# Mutations of a helical minibinder against ribosomal protein uS11

The starting design was an 82-residue helical minibinder against small ribosomal subunit protein uS11 of *Leptospira interrogans* serogroup Icterohaemorrhagiae serovar Lai.

Target sequence: MADDKKSVKKEKKVKKKEKKIVPRGKVYITASFNNTIVTITDMAGNTISWSTSGAMGFRGSKKSTPYAAQIAAGNAAEKAMDSAGLQEVDVMVSGPGIGRESAIRSLVARGLNIKMIKDVTPLPHNGCRPRKRRRV

Starting binder sequence: SPENDVRKLAEELMRKYADDEDAYDVVYLFAVAMLSIPGYKPKQIEVIKEMLREMAKNGSENVKEAVEILLEFLEKLKRKYQ

Predicted complex (target, then binder):
């Protein structure tokens, strides 16, 4: 009768294997004019990993560049794949920033299978001009 | 609900800062990051706090004001919906 080591692993390995396997999840890419956040979750929305362009060392206007978004997305994806075995994602993009395509390409380059891409912007952005809203 | 509280504050501040693109962007990013992931997610709150602090470091007076309001709100939200 040998239990696997169930662990309260107090020891943290350099590349910790996550006990919870999340083969399908969601990637939320939020791109404002001044920053990009990439958050990766399971299908229920519980965060597995995240990264921002600022956390990757980009500052000022460079935080909103396509390259900064690419780096942030790659970092978040790598962490989620390492910790949870992430393989497939639905990509939820929000905001007016220009880095969302580069972030998406970075996810593919890391080996994630993108099953869907959807704009989920929950609030209108009216900084340039009010958009006519046909729907309520 | 936490989503309704976030939406109300964000819409208020976006109107307040409508003529200040930098402060508006901070509020917008906060709101979209909080609302695009369904449900209350404490770990996402910590990510947003870190981002807000970074934005305030080099921000204008309006950006710093907006960040302080948002950080205080996030602390209250955590207490209210724990």
């Amino acid at each position: 009768m040998a239990d696997d080591k169930k662990s309260v692993k107090k020891e943290k390995k350099v590349k910790k294997k996550e006990k919870k396997i999340v083969p399908r999840g969601k990637v939320y890419i939020t791109a404002s004019f001044n920053n990009t956040i990439v958050t990766i979750t399971d299908m229920a929305g519980n965060t597995i990993s995240w990264s921002t362009s600022g956390a990757m060392g980009f500052r000022g206007s460079k935080k909103s560049t396509p390259y900064a978004a690419q780096i942030a997305a790659g970092n978040a994806a790598e962490k989620a794949m390492d910790s949870a075995g992430l393989q497939e994602v639905d990509v939820m993009v929000s905001g007016p920033g220009i880095g969302r395509e580069s972030a998406i390409r970075s996810l593919v380059a890391r080996g994630l299978n993108i099953k869907m891409i959807k704009d989920v912007t929950p609030l209108p952005h009216n900084g340039c001009r009010p958009r006519k809203r046909r729907r309520v | 609900s936490p989503e309704n509280d976030v939406r109300k504050l964000a819409e208020e501040l976006m109107r307040k800062y409508a003529d200040d693109e930098d402060a508006y962007d901070v509020v917008y990013l906060f709101a979209v990051a909080m609302l695009s992931i369904p449900g209350y997610k404490p770990k996402q709150i910590e990510v947003i706090k870190e981002m807000l602090r970074e934005m305030a470091k080099n921000g204008s007076e309006n950006v710093k004001e907006a960040v302080e309001i948002l950080l205080e709100f996030l602390e209250k939200l955590k207490r209210k919906y724990q």

The binder's second helix lay across the target's strands and adjoining loops, from the Ser32–Asn35 turn to the Pro122–Asn126 loop. Its first helix also reached that loop, while its third met target Ile37 and Trp50.

All structures and outcomes were computed by structure prediction, and none was measured in the laboratory. Each trial was compared with the reference, meaning the best design up to that point, initially the starting design.

## Trial 1: L29M

Once L29M was made, the predicted interaction with the target was preserved. In the second helix, binder Leu29 had packed on target Thr30, Ser32, Asn35 and Ile37. Methionine kept these contacts and added Thr36, suggesting that a flexible hydrophobic side chain of similar size could fill the same space. The reference was retained.

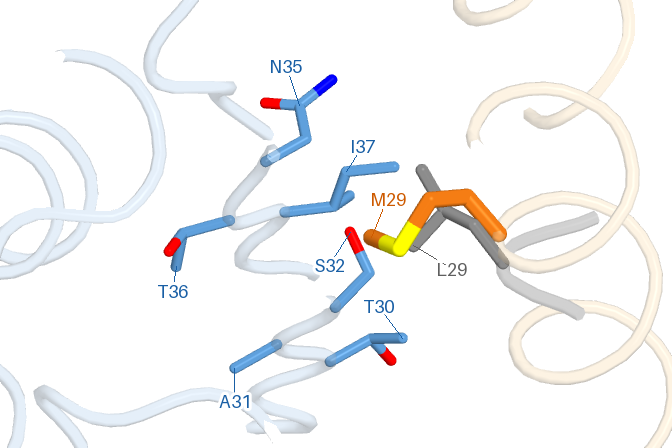
L29M beside target Thr30, Ser32, Asn35 and Ile37, with the old side chain gray, the new one orange and target residues blue. In every panel, a dashed line is a polar contact in that particular model; only those that persist from model to model count as bonds in the text.

## Trial 2: Y28V

The model indicated that Y28V weakened the interface. Binder Tyr28, in the second helix, had rested against target Gly95, Pro96 and His125, whereas valine only grazed Leu123. Binder Tyr24 also lost its packing on target His125. Valine was probably too short to replace the aromatic ring, and it was not kept.

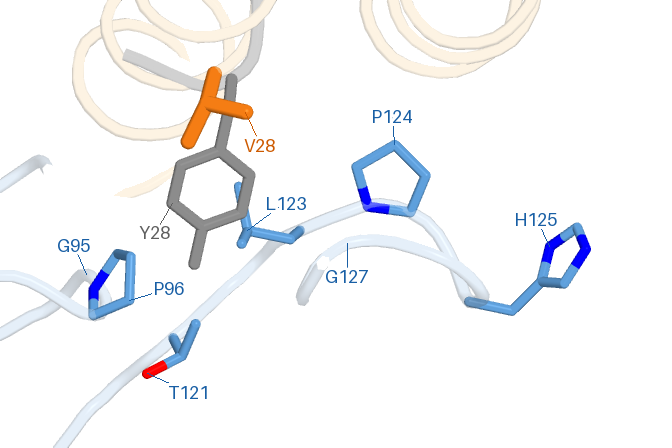
Y28V with target Gly95, Pro96, Leu123 and His125.

## Trial 3: L29N

The L29N variant was predicted to bind more weakly than the reference and was set aside. The model could not place it reliably, so its contacts were unknown. Since methionine had been tolerated, the small, polar asparagine was presumably a poor substitute for leucine's hydrophobic bulk against target Thr30 and Ile37.

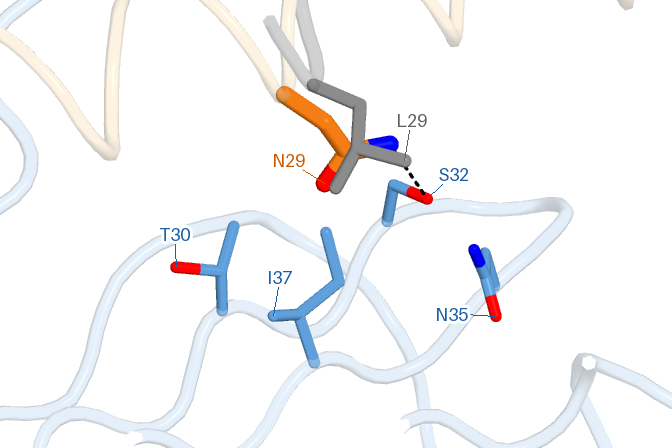
L29N with target Thr30, Ser32, Asn35 and Ile37.

## Trial 4: A10I

With A10I in place, the computed interaction was undermined. Binder Ala10, in the first helix, had lightly touched target Leu123; isoleucine made no consistent target contact. Binder Arg7 lost its hydrogen bond to the target Pro122 backbone, and binder Tyr28 lost its packing on target Gly95 and His125. The branched side chain may have displaced its neighbours, and alanine stayed.

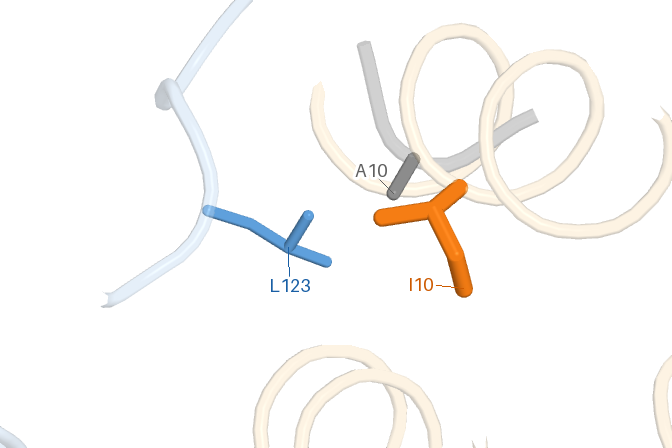
A10I with target Leu123.

## Trial 5: S36Q

According to the model, S36Q left the interface about as strong as before. Binder Ser36, late in the second helix, had packed on target Tyr28. Glutamine did likewise and added hydrogen bonds to target Thr30 and Ser94, while binder Ile37 lost contact with target Thr39. The new bonds may only have repaid the cost of removing water from polar groups. The reference stood.

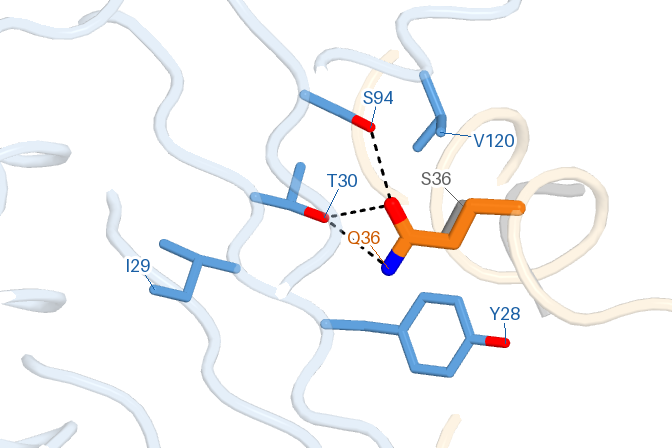
S36Q with target Tyr28, Thr30 and Ser94.

## Trial 6: E54K

In predicted binding, the E54K variant was neither stronger nor weaker than the reference. Binder Glu54, in the third helix, had brushed target Ala55, whereas lysine lay against Trp50. Tolerance of a charge reversal suggested that charge mattered little here in this design. Glutamate was retained.

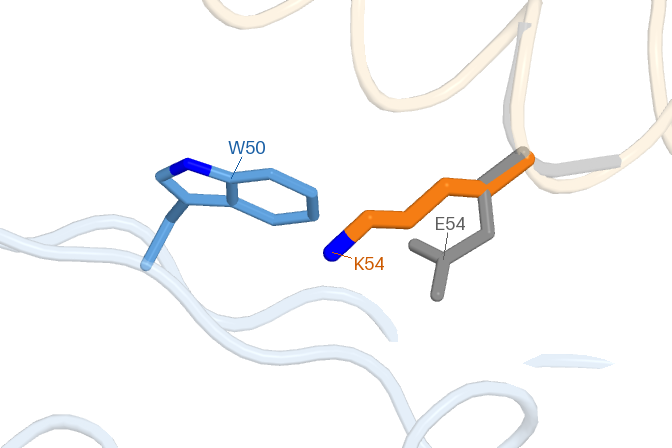
E54K with target Trp50, the old binder overlaid on the new pose.

## Trial 7: Y28H

Introducing Y28H diminished the predicted interaction. Histidine kept the binder tyrosine's contacts with target Pro96 and His125 and packed on Leu123, but no longer reached Gly95. Together with the valine result, this suggested that the site needed a large ring, which the smaller, more polar imidazole could not fully supply. Tyrosine remained.

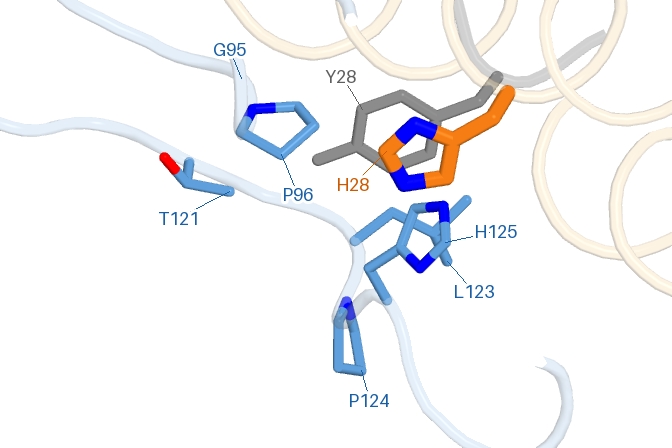
Y28H with target Gly95, Pro96, Leu123 and His125.

## Trial 8: P38F

The model found the interface essentially as strong with P38F. Binder Pro38, in the loop after the second helix, had only skimmed target Tyr28 and Ala44, and phenylalanine found no stable partner. The added ring apparently had nothing to pack against, and it was not adopted.

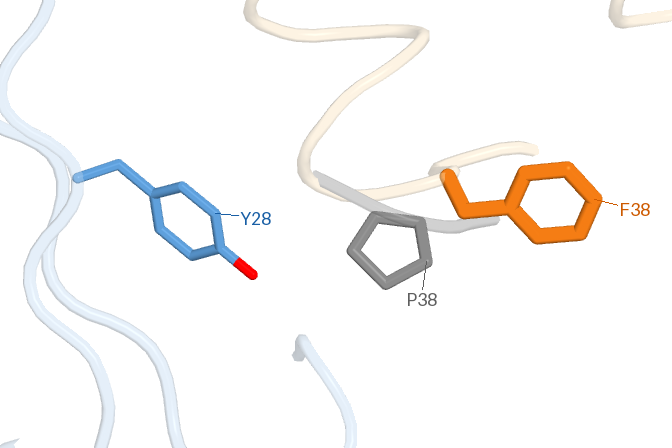
P38F with target Tyr28.

## Trial 9: K41S

The K41S variant was predicted to bind about as well as the reference. Lys41, in the same binder loop, had packed on target Gly45 and Asn46; serine made only glancing contact with Asn46. Binder Pro38 gained packing on target Gly45, while binder Tyr28 lost it on target Gly95 and Pro96. The long, charged side chain appeared dispensable, but the reference was unchanged.

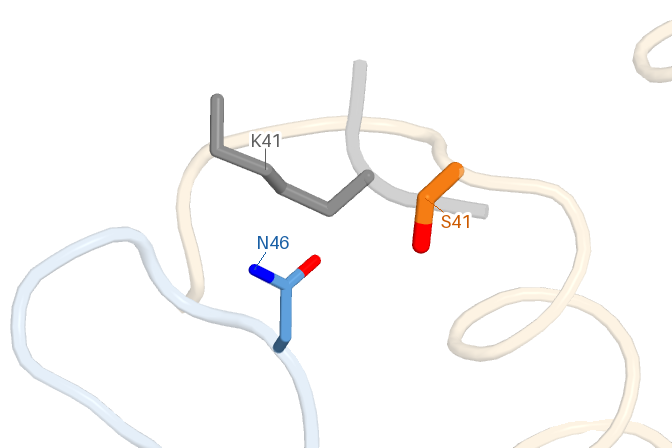
K41S with target Asn46, the old binder superposed on the new pose.

## Trial 10: L35A

Once L35A was introduced, the modelled interaction weakened. Binder Leu35, in the second helix, had packed on target Pro122 and Leu123, and the alanine variant yielded no trustworthy pose. Shortening the side chain probably left this nonpolar patch uncovered, so leucine was kept.

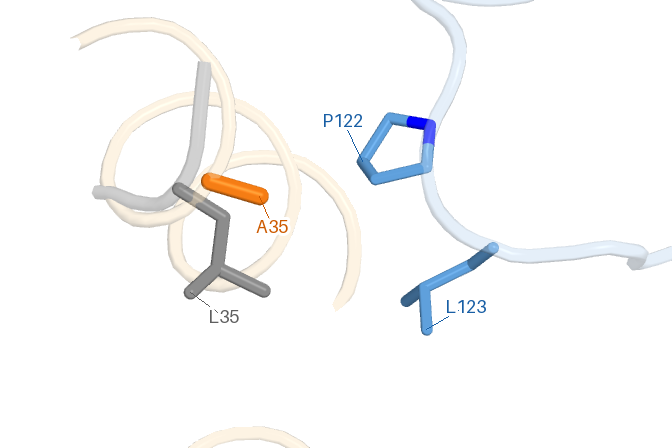
L35A with target Pro122 and Leu123.

## Trial 11: Q44K

The model suggested that Q44K left the interface intact. Binder Gln44, early in the third helix, had been in marginal contact with target Thr39 and Thr47, and lysine only grazed Thr47. Binder Lys41 gained a hydrogen bond to target Asn46. Either long polar side chain seemed acceptable at this edge, and glutamine stayed.

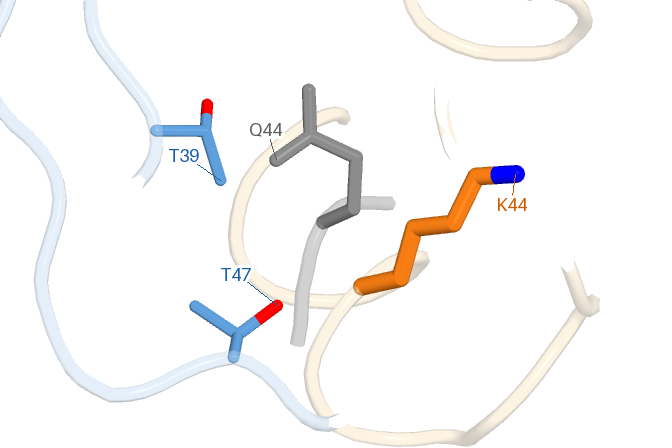
Q44K with target Thr39 and Thr47.

## Trial 12: D25V

The D25V variant was predicted to be a much weaker binder and was discarded. Binder Asp25, in the second helix, had hydrogen-bonded to target Ser32 and the backbone of Phe33 and Asn34, also packing on Asn34. No reliable pose emerged for valine. Its side chain cannot accept hydrogen bonds, so the mutation likely removed a polar anchor on this turn.

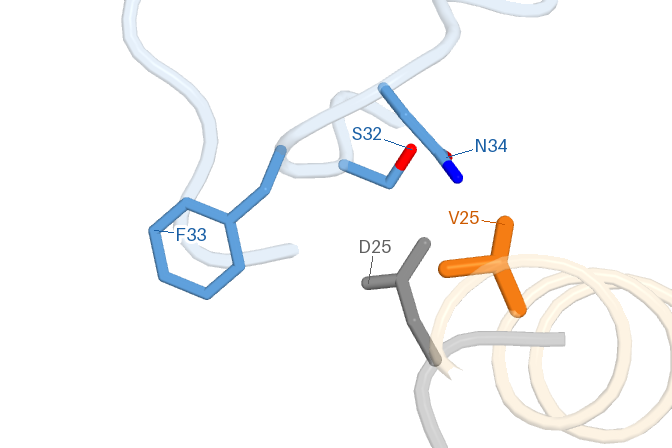
D25V with target Ser32, Phe33 and Asn34.

## Trial 13: Y28E

With Y28E, the predicted interaction was impaired. Glutamate gave up the binder tyrosine's packing on target Gly95, Pro96 and His125, making only faint contact with Ser32, Leu123 and His125. Binder Arg7 also lost its bond to the target Pro122 backbone. Like valine and histidine, glutamate lacked the broad ring this site seemed to prefer, and it was dropped.

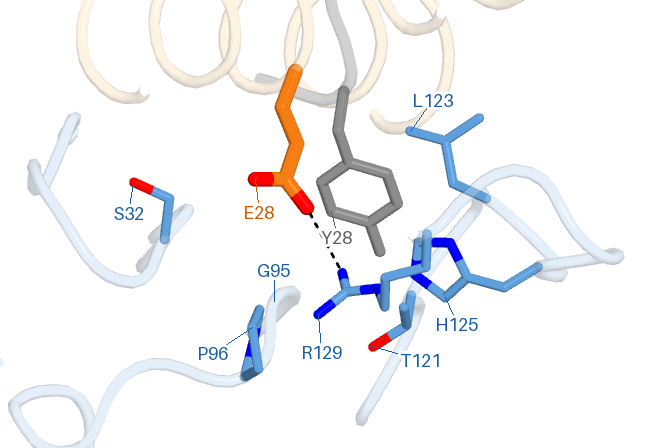
Y28E with target Ser32, Gly95, Pro96, Leu123 and His125.

## Trial 14: E50L

In the model, E50L left interface strength largely unchanged. Binder Glu50, in the third helix, had just reached target Trp50, and leucine packed against it. Although leucine suits an indole ring, this contact was perhaps too peripheral to matter. The reference was retained.

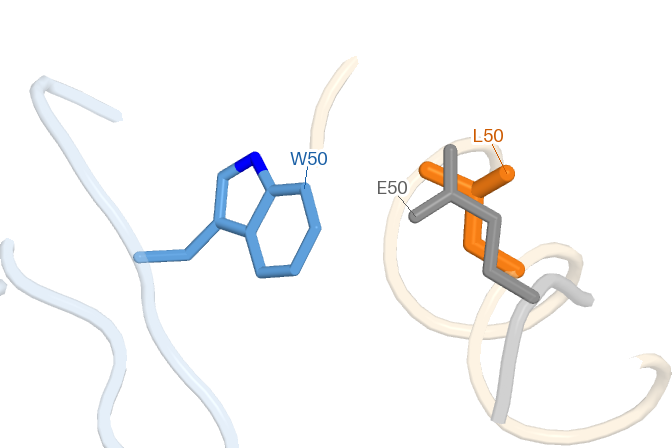
E50L with target Trp50.

## Trial 15: K43Q

The K43Q variant roughly matched the reference in predicted binding. Near the start of the third helix, binder Lys43 had skimmed target Thr47, and glutamine touched Asn46 just as lightly. Binder Lys41 gained a hydrogen bond to the target Ala44 backbone. The charge at position 43 appeared unimportant, and the mutation was not carried forward.

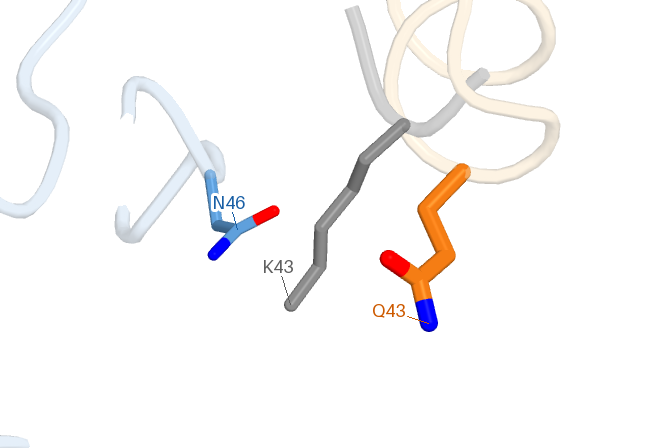
K43Q with target Asn46, the old binder laid over the new pose.

## Trial 16: R7L

After R7L was made, the computed interaction was weaker. Binder Arg7, in the first helix, had hydrogen-bonded to the target Pro122 backbone; leucine could not, and only brushed Leu123. Binder Tyr24 and Tyr28 both lost their packing on target His125. Arginine may therefore have helped hold this target loop against the binder, and it was retained.

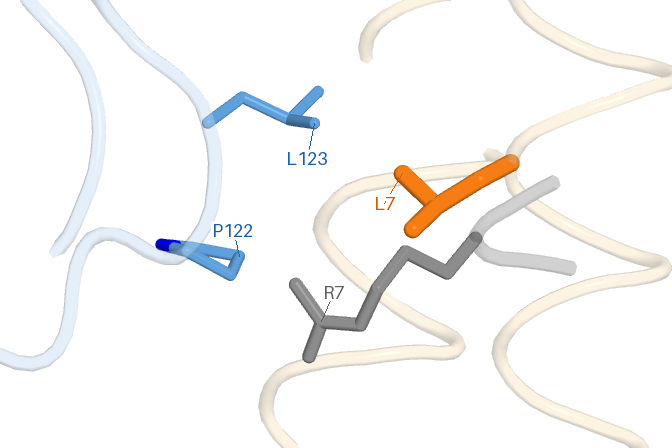
R7L with target Pro122 and Leu123.

## Trial 17: P38G

The model indicated that P38G strengthened the interface. Glycine lost the proline's slight contacts and made no persistent ones of its own. Elsewhere, binder Tyr24 gained a hydrogen bond to the target His125 backbone and packing on Arg129, and binder Glu54 packed on target Ala55. Because phenylalanine had brought no gain, glycine's backbone freedom, rather than simply the removal of proline, may have let the helices settle. This variant became the reference.

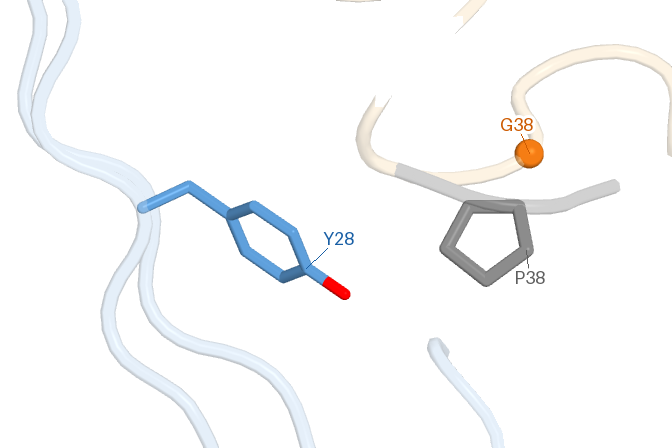
P38G with target Tyr28.

## Trial 18: A33L

The A33L variant, built on the P38G reference, was predicted to be a much stronger binder. Binder Ala33, in the second helix, had made no steady contact, whereas leucine packed on target Ile37. It probably filled a gap over this hydrophobic strand residue, extending the patch covered by binder Leu29. The gain came although binder Tyr24 lost its bond to the target His125 backbone. The double mutant became the reference.

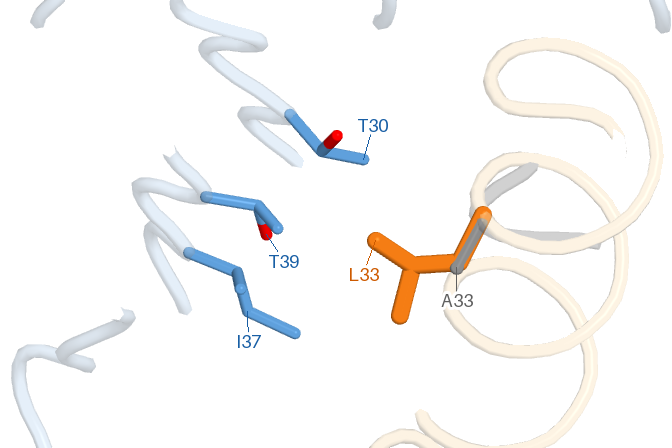
A33L with target Thr30, Ile37 and Thr39.

## Trial 19: V32G

Once V32G was added to the double mutant, the predicted interaction was undermined. Binder Val32, in the second helix, had packed on target Thr30 and Pro122, while glycine scarcely reached Pro122. Binder Tyr28 gained packing on target Leu123, but binder Glu54 lost a hydrogen bond to target Thr52. Glycine probably left a cavity and may have loosened the helix, so valine was kept.

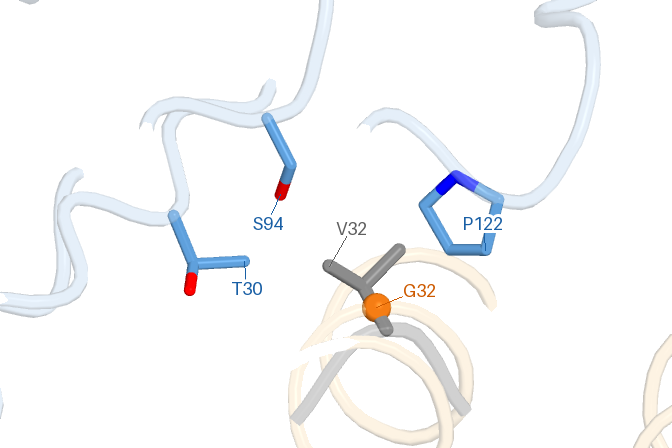
V32G with target Thr30, Ser94 and Pro122.

## The design carrying P38G and A33L

The best design overall combined P38G and A33L. Its interface was modelled with confidence, and its predicted binding far exceeded that of the starting design.

Final binder sequence: SPENDVRKLAEELMRKYADDEDAYDVVYLFAVLMLSIGGYKPKQIEVIKEMLREMAKNGSENVKEAVEILLEFLEKLKRKYQ

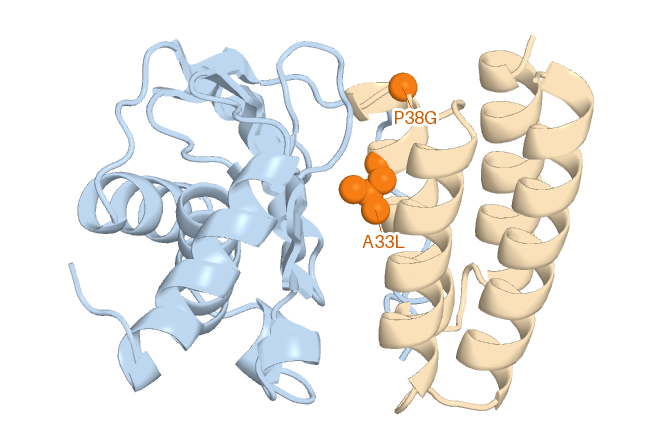
The whole final complex, with the target pale blue, the binder pale orange and the side chains that differ from the start as orange spheres.

## What the target wants from a binder

The predictions favored a hydrophobic face on the binder's second helix: leucine or methionine at 29 and leucine at 33 over target Ile37, valine at 32 against target Thr30 and Pro122, and leucine at 35 against target Pro122 and Leu123. At binder position 28, beside target Gly95, Pro96 and His125, tyrosine was preferred to every replacement tried.

They also favored polar anchors flanking this face, with binder Asp25 on the target Ser32–Asn34 turn and binder Arg7 on the target Pro122 backbone. Glycine was preferred at binder loop position 38, apparently for indirect reasons. The substitutions tried at binder positions 36, 41, 43, 44, 50 and 54 made little difference, even when they added contacts.

The predictions argued against shrinking the central hydrophobic side chains, placing a small polar residue at binder position 29, replacing either anchor with a nonpolar residue, or adding branched bulk at binder position 10.